The target is a bacterial toxin: MKPINWNSDKNVALKIERGVSFEEVLVAISQGALLDVVIHPNEEKYQNQRIFIVRIRGYAYLVPFVETDGEIFLKTVIPSRNATKRYISKGKNNE

The starting antibody Fv, numbered sequentially along each chain: VH: QVQLVQSGAEVKKPGASVKVSCKAFGYSFLYYIIHWVRQAPGQGLEWVGWILPRFGFTNYAQKFQGRVTMTRDTSISTAYMELSRLRSDDTAVYYCARRHQGPPGLAIWGQGTMVTVSS VL: DIQMTQSPSSVSASVGDRVTIACRASESVYSALNWYQQRPGKAPQLLIYAADDLESGVPSRFSGSGSGTDFTLTINSLQPEDFATYYCQQSFNVPFTFGGGTKLEIK

Co-folded model of the target and the binder:
Amino acid sequence: MKPINWNSDKNVALKIERGVSFEEVLVAISQGALLDVVIHPNEEKYQNQRIFIVRIRGYAYLVPFVETDGEIFLKTVIPSRNATKRYISKGKNNE
Amino acid sequence: QVQLVQSGAEVKKPGASVKVSCKAFGYSFLYYIIHWVRQAPGQGLEWVGWILPRFGFTNYAQKFQGRVTMTRDTSISTAYMELSRLRSDDTAVYYCARRHQGPPGLAIWGQGTMVTVSS
Amino acid sequence: DIQMTQSPSSVSASVGDRVTIACRASESVYSALNWYQQRPGKAPQLLIYAADDLESGVPSRFSGSGSGTDFTLTINSLQPEDFATYYCQQSFNVPFTFGGGTKLEIK
């Protein structure tokens, strides 16, 4: 299995700004909370990028990644209301 | 057309192993999670585990942990489920199934593989 | 593990009837609940996903409702081809457990 890597400064920023980390993404995948894998919607700008969709603490996150021969590199972790509605909970008050 | 085709029926003795194959057609095999679900005769459905073919990520129901191994051969678009130390209560039809594109839920199922474990 | 309890275990009804099947989860699965139909000798077929979304090609007489722990599958105006066993399944947390099934017999 290829190693999964990320930028450590980005990971620190994610913890501070979004309350989420790349370590939590790895835990989610290992615990079976990988919801889907999709092609990056902006194919022109992000060619050959795919997105892990993971569940962390009841919410869905998009995790863009790039794959090379040597590694899987996680780019960021983005909370997604649309993915949460699609895979977890359709919502409550804003229907 | 998107299709999952499984290997043929197997008859095994207790203590043996069985390996069921699931060949994918009509779609890009690598990035769709393959689930394995079994059904004992006259009984309900039981989830066994899943595999993501590209990376070999797996998750198994605790009941099968240590006895089940899910693998794949990406060159022939085939997933495998191996169950070891078979016992009579492992007699079941074993299905592979795939999520719908986008939405959750298992929309595409193989035809099933009967595994019979008898003395 | 999340336990899924289905009721009734069997039901007998006539063509044209309305049938309701219940599914209860032992803890919240939010909207991550699917329904399957299985005809004798066949693989299961997806009917409903995400609690209330109808799978493509499934007749509109099928509908799903509920969230959290309590879910319902409804068949309006039962047809002869609806003779089958129905299963709910949660897809919130592994293992993705199924209900025990409801066998629908048509008189």

All structures and outcomes here come from computational prediction, and none has been measured.

The first design puts isoleucine in place of L:Tyr30 (L: and H: mark the light and heavy chains; target residues have no prefix), and predicted affinity is far lower. The tyrosine, in CDR-L1, rests against Ile88 and Ser89. With isoleucine the antibody cannot be placed reliably, suggesting that a short, branched side chain replaces the ring poorly. The start remains the parent sequence, the best so far, on which the next design is built.

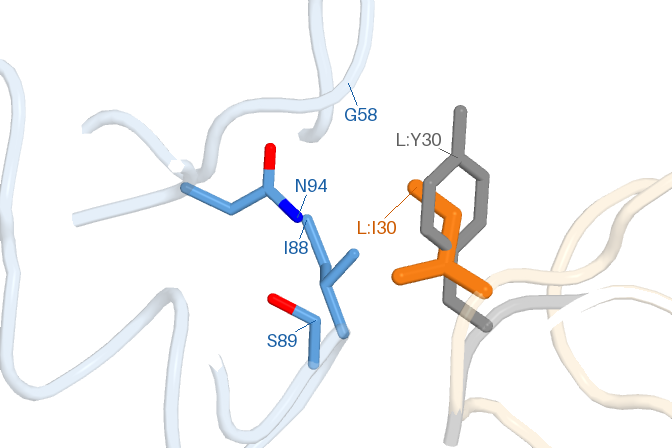
Isoleucine (orange) in place of L:Tyr30 (gray), with target residues including Ile88 and Ser89 in blue. Throughout, dashed lines are the polar contacts of just the one model drawn; a bond that most other predictions lack is treated as absent in the text.

With methionine in place of H:Arg54, the design comes out far behind in the prediction. This CDR-H2 arginine forms a salt bridge with Glu67, although it also lies near the positive Lys2. Neutral methionine yields no dependable complex, so the bridge probably outweighs that repulsion.

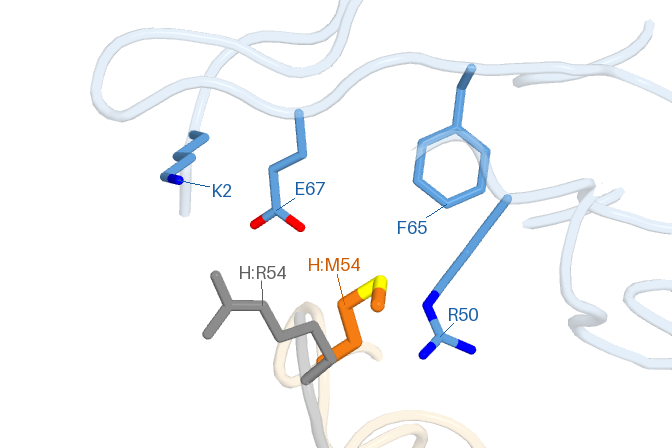
Methionine in place of H:Arg54, overlaid on the parent's pose near Lys2, Arg50, Phe65 and Glu67.

Tyrosine in place of L:Phe92 gives higher predicted affinity. Both rings, in CDR-L3, lie against Arg55 and Ile88, and both backbones hydrogen-bond to Arg55. These contacts do not explain why the added hydroxyl helps. The mutation joins the parent sequence.

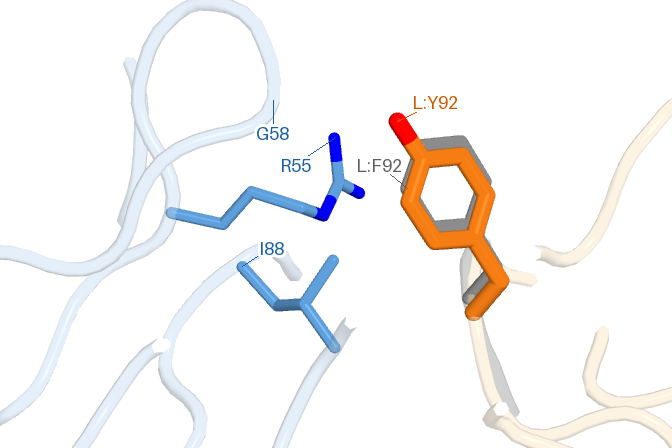
Tyrosine in place of L:Phe92, beside Arg55, Gly58 and Ile88.

The next design combines lysine in place of H:Tyr31 with valine in place of H:Phe57, and its predicted affinity is much lower. The CDR-H1 tyrosine contacts Val37 and Arg50 and hydrogen-bonds to Glu67, while the CDR-H2 phenylalanine meets Met1, Ile29 and Phe52. With both rings gone, the binding arrangement is uncertain, and neither mutation can be blamed alone.

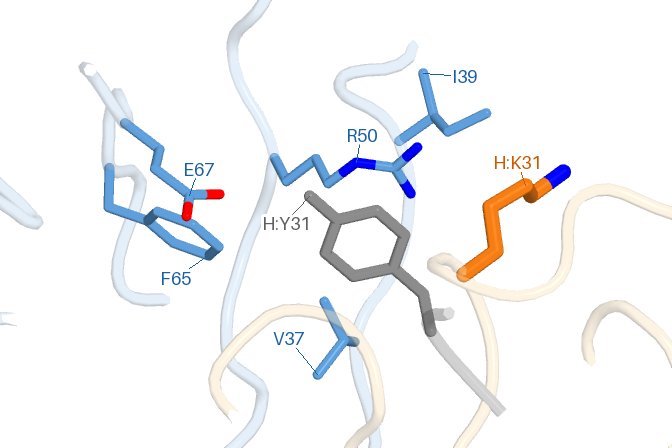
Lysine in place of H:Tyr31, with neighbours including Val37, Arg50 and Glu67.

Methionine in place of H:Phe55 comes out behind in the prediction. The CDR-H2 ring sits among Phe52, Phe65, Glu67 and Ile72. Methionine keeps the hydrophobic partners but loses Glu67, and a flexible chain may fill this aromatic patch less well than a flat ring.

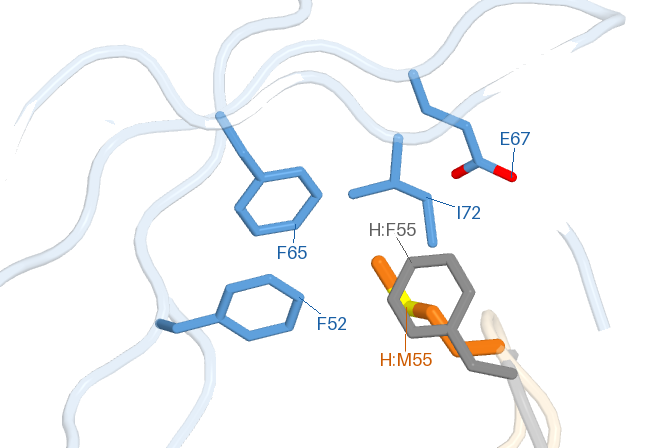
Methionine in place of H:Phe55, among Phe52, Phe65, Glu67 and Ile72.

With glutamate in place of H:Tyr31, predicted affinity is far lower. Glutamate makes a salt bridge with Arg50 but gives up the Val37 contact and the hydrogen bond to Glu67. Among other shifts, H:Arg54 now lies near the positive Arg50 instead of Lys2, and H:Gly102 loses a backbone hydrogen bond to Asp36. The new charge pair apparently cannot replace the ring and its hydroxyl.

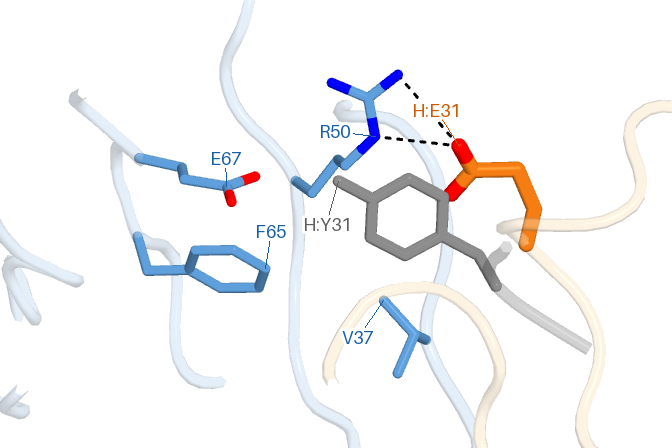
Glutamate in place of H:Tyr31, with Val37, Arg50, Phe65 and Glu67.

Glutamine in place of H:Gly102, together with glutamate in place of L:Asp52, leaves predicted affinity about the same. In CDR-H3, the backbone bond to Asp36 goes, and glutamine only grazes Arg86. In CDR-L2, the longer acid still touches Lys90 but makes no salt bridge, and L:Ala50 loses its backbone bond to that lysine. Why these losses cost so little is unclear. Neither mutation is kept.

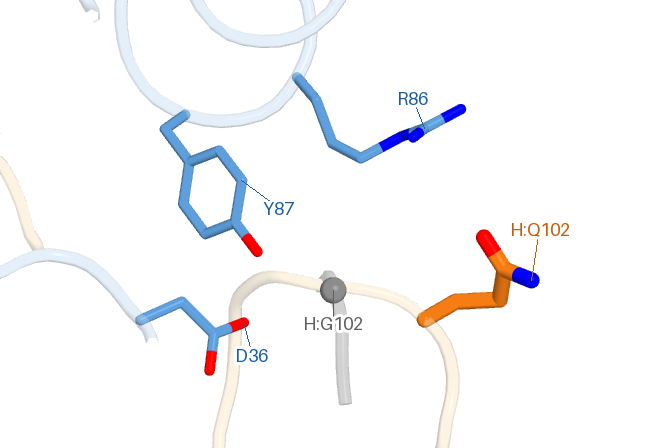
Glutamine in place of H:Gly102, near Asp36, Arg86 and Tyr87.

Leucine in place of H:Trp50 puts the design far behind in the prediction. The CDR-H2 tryptophan covers Gly32 and Leu34, whereas leucine gives no trustworthy model of the complex. Glycine leaves the target's backbone exposed, and a broad ring probably suits that surface better.

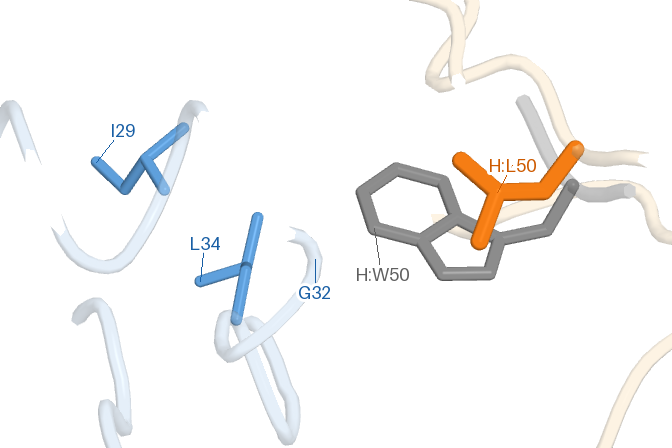
Leucine in place of H:Trp50, with Ile29, Gly32 and Leu34.

For tyrosine in place of L:Ser31, predicted affinity is much lower. This CDR-L1 serine touches Ser89, shares a backbone hydrogen bond with Ile88 and bonds to the backbone of Lys90. Tyrosine leaves the antibody's position unresolved, perhaps because chains this close have no room for a ring.

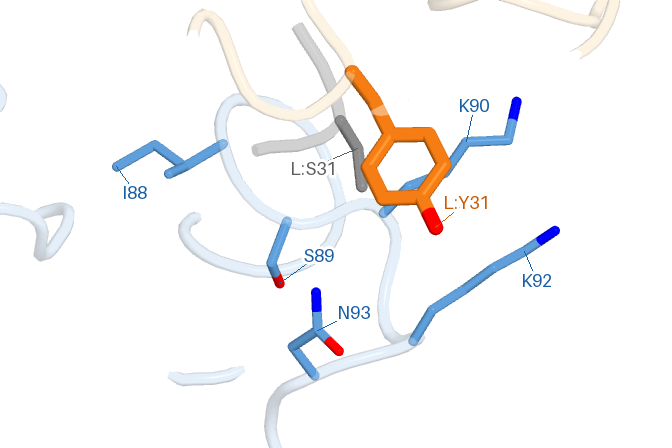
Tyrosine in place of L:Ser31, beside the stretch containing Ile88, Ser89 and Lys90.

A design with asparagine in place of both H:Arg99 and L:Tyr30 comes out behind in the prediction. The CDR-H3 arginine hydrogen-bonds to the Leu35 backbone and forms a salt bridge with Asp36, which asparagine scarcely reaches. L:Asn30 still meets Ile88 and Ser89, though with a smaller side chain. Either mutation could be responsible.

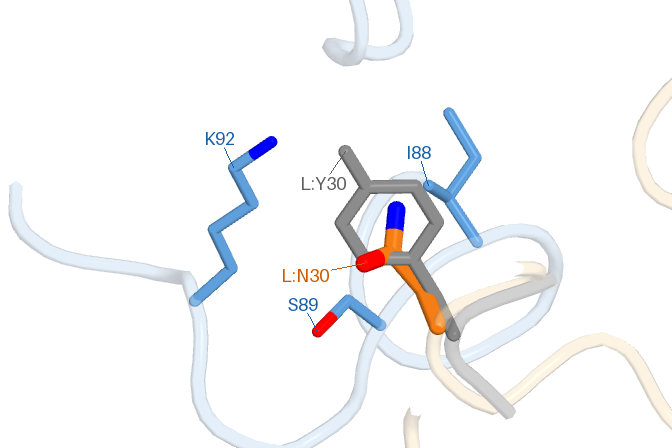
Asparagine in place of L:Tyr30, with Ile88, Ser89 and Lys92.

Pairing tryptophan in place of H:Phe57 with asparagine in place of H:Arg99 gives higher predicted affinity. The larger ring keeps Ile29 and Phe52, leaves Met1, and reaches Ile4, Leu34 and Ile72. H:Asn99 now hydrogen-bonds to Asp36, replacing the arginine's interactions, and H:Pro104 settles against Arg86. Fuller coverage of the hydrophobic patch is a plausible cause, but neither mutation is tested alone. Both enter the parent sequence.

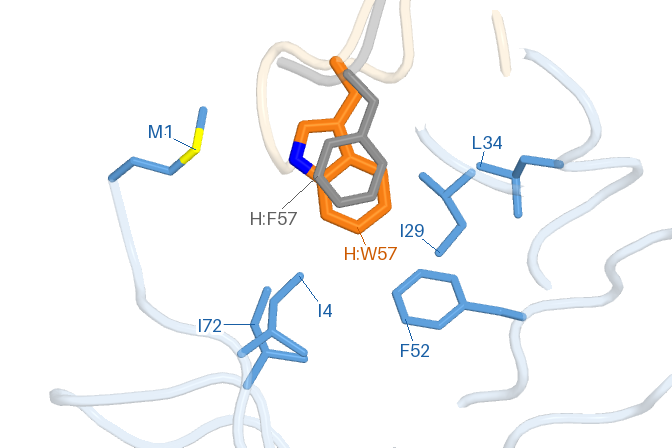
Tryptophan in place of H:Phe57, among Met1, Ile4, Ile29, Leu34, Phe52 and Ile72.

Asparagine in place of H:Tyr31 comes out far behind in the prediction. It hydrogen-bonds to Arg50 but loses Val37 and Glu67, and H:Arg54 again ends up near Arg50. Since a neutral amide suffers as glutamate does, the missing tyrosine is a likelier cause than charge.

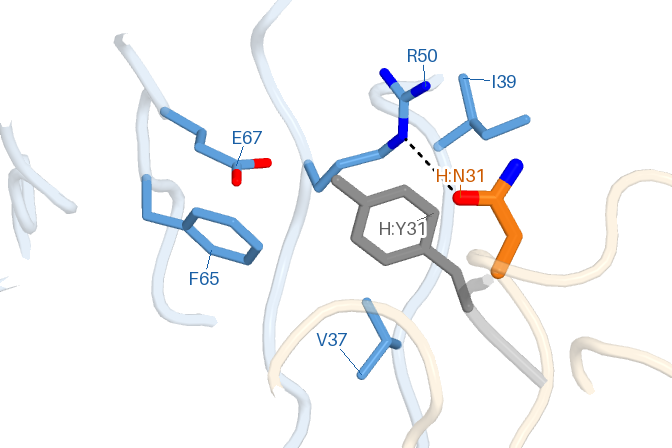
Asparagine in place of H:Tyr31, with Val37, Ile39, Arg50, Phe65 and Glu67.

With glutamate in place of H:Leu52 and aspartate in place of H:Gln101, predicted affinity is far lower. The CDR-H2 glutamate keeps leucine's contact with Val37, setting a charge against a nonpolar side chain. In CDR-H3, glutamine's bond to the Val37 backbone and its contact with Val38 give way to a faint brush with Arg86. The antibody shifts, and H:Tyr31 loses Val37 and Glu67 while picking up Ile39. The effects of the two acids cannot be separated.

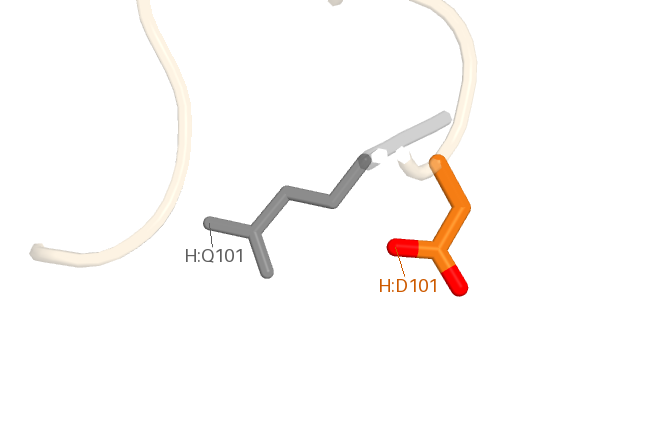
Aspartate in place of H:Gln101, with the parent overlaid on the new pose and no target residue near enough to draw.

Asparagine in place of H:Gly102 comes out about level in the prediction. The backbone bonds to Asp36 and Tyr87 persist, and the new side chain touches and hydrogen-bonds to Arg86. Added contacts bring no evident benefit here, and the parent sequence keeps glycine.

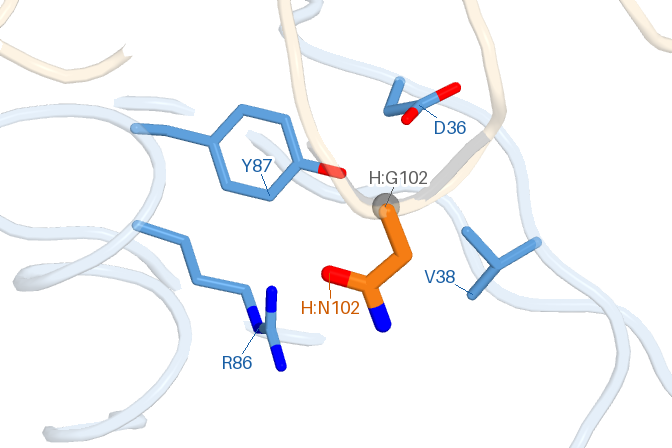
Asparagine in place of H:Gly102, with Asp36, Val38, Arg86 and Tyr87.

Tyrosine in place of L:Ala32 makes predicted affinity much lower. The CDR-L1 alanine makes only glancing contact with Tyr87 and Ile88, yet tyrosine produces no convincing complex. Light contact need not mean spare room, and the ring probably crowds the target.

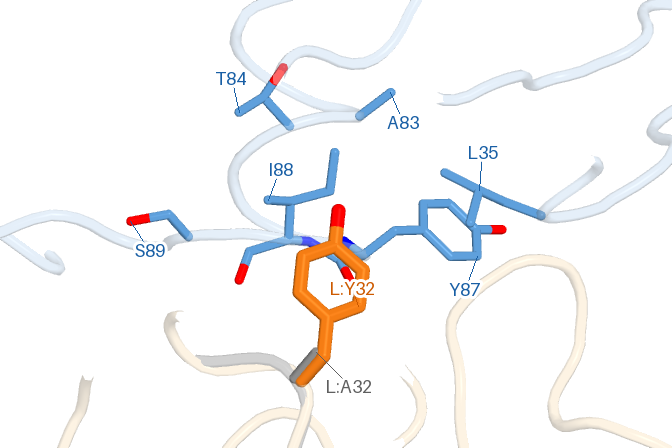
Tyrosine in place of L:Ala32, overlaid on the parent's pose near residues including Tyr87 and Ile88.

With glutamine in place of H:Pro103, the design comes out ahead in the prediction. The CDR-H3 proline only skims Arg86 and Tyr87, whereas glutamine hydrogen-bonds to Tyr87 through its backbone. Removing proline frees an amide NH and loosens the loop, which may matter more than the new side chain. The mutation is kept.

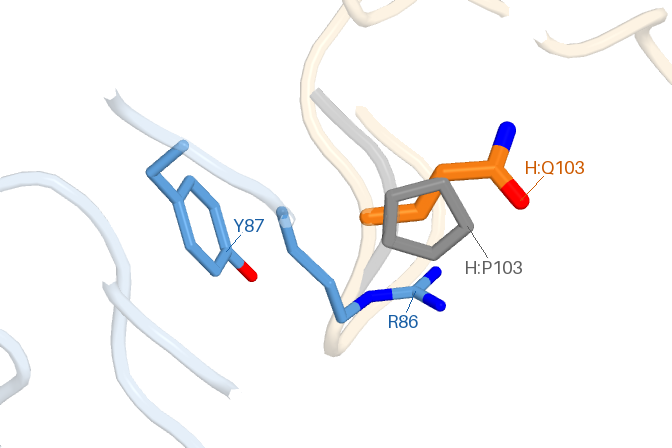
Glutamine in place of H:Pro103, beside Arg86 and Tyr87.

The best design overall carries L:Tyr92, H:Trp57, H:Asn99 and H:Gln103, and its predicted affinity is far higher than that of the start.

Its sequence: VH: QVQLVQSGAEVKKPGASVKVSCKAFGYSFLYYIIHWVRQAPGQGLEWVGWILPRFGWTNYAQKFQGRVTMTRDTSISTAYMELSRLRSDDTAVYYCARNHQGQPGLAIWGQGTMVTVSS VL: DIQMTQSPSSVSASVGDRVTIACRASESVYSALNWYQQRPGKAPQLLIYAADDLESGVPSRFSGSGSGTDFTLTINSLQPEDFATYYCQQSYNVPFTFGGGTKLEIK

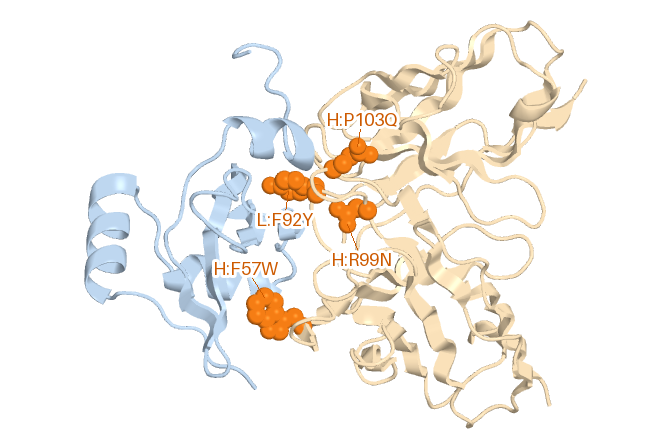
The final complex, with the target pale blue, the binder pale orange and side chains that differ from the start as orange spheres.

Against this target, the predictions favor aromatic side chains on the heavy chain: tyrosine at H:31 spanning Val37, Arg50 and Glu67, tryptophan at H:50 over Gly32 and Leu34, and phenylalanine at H:55 among Phe52, Phe65 and Ile72. Tryptophan at H:57 is favored in combination with asparagine at H:99. The predictions also prefer arginine at H:54 opposite Glu67, and glutamine over proline at H:103, where the CDR-H3 backbone meets Tyr87. On the light chain, they favor tyrosine at L:30 and L:92, with small residues at L:31 and L:32 whose backbones can pair with Ile88.

The changes they disfavor are bulky rings at those two small positions, aliphatic or polar replacements for the interface aromatics, loss of the positive charge at H:54, and acids placed together at H:52 and H:101.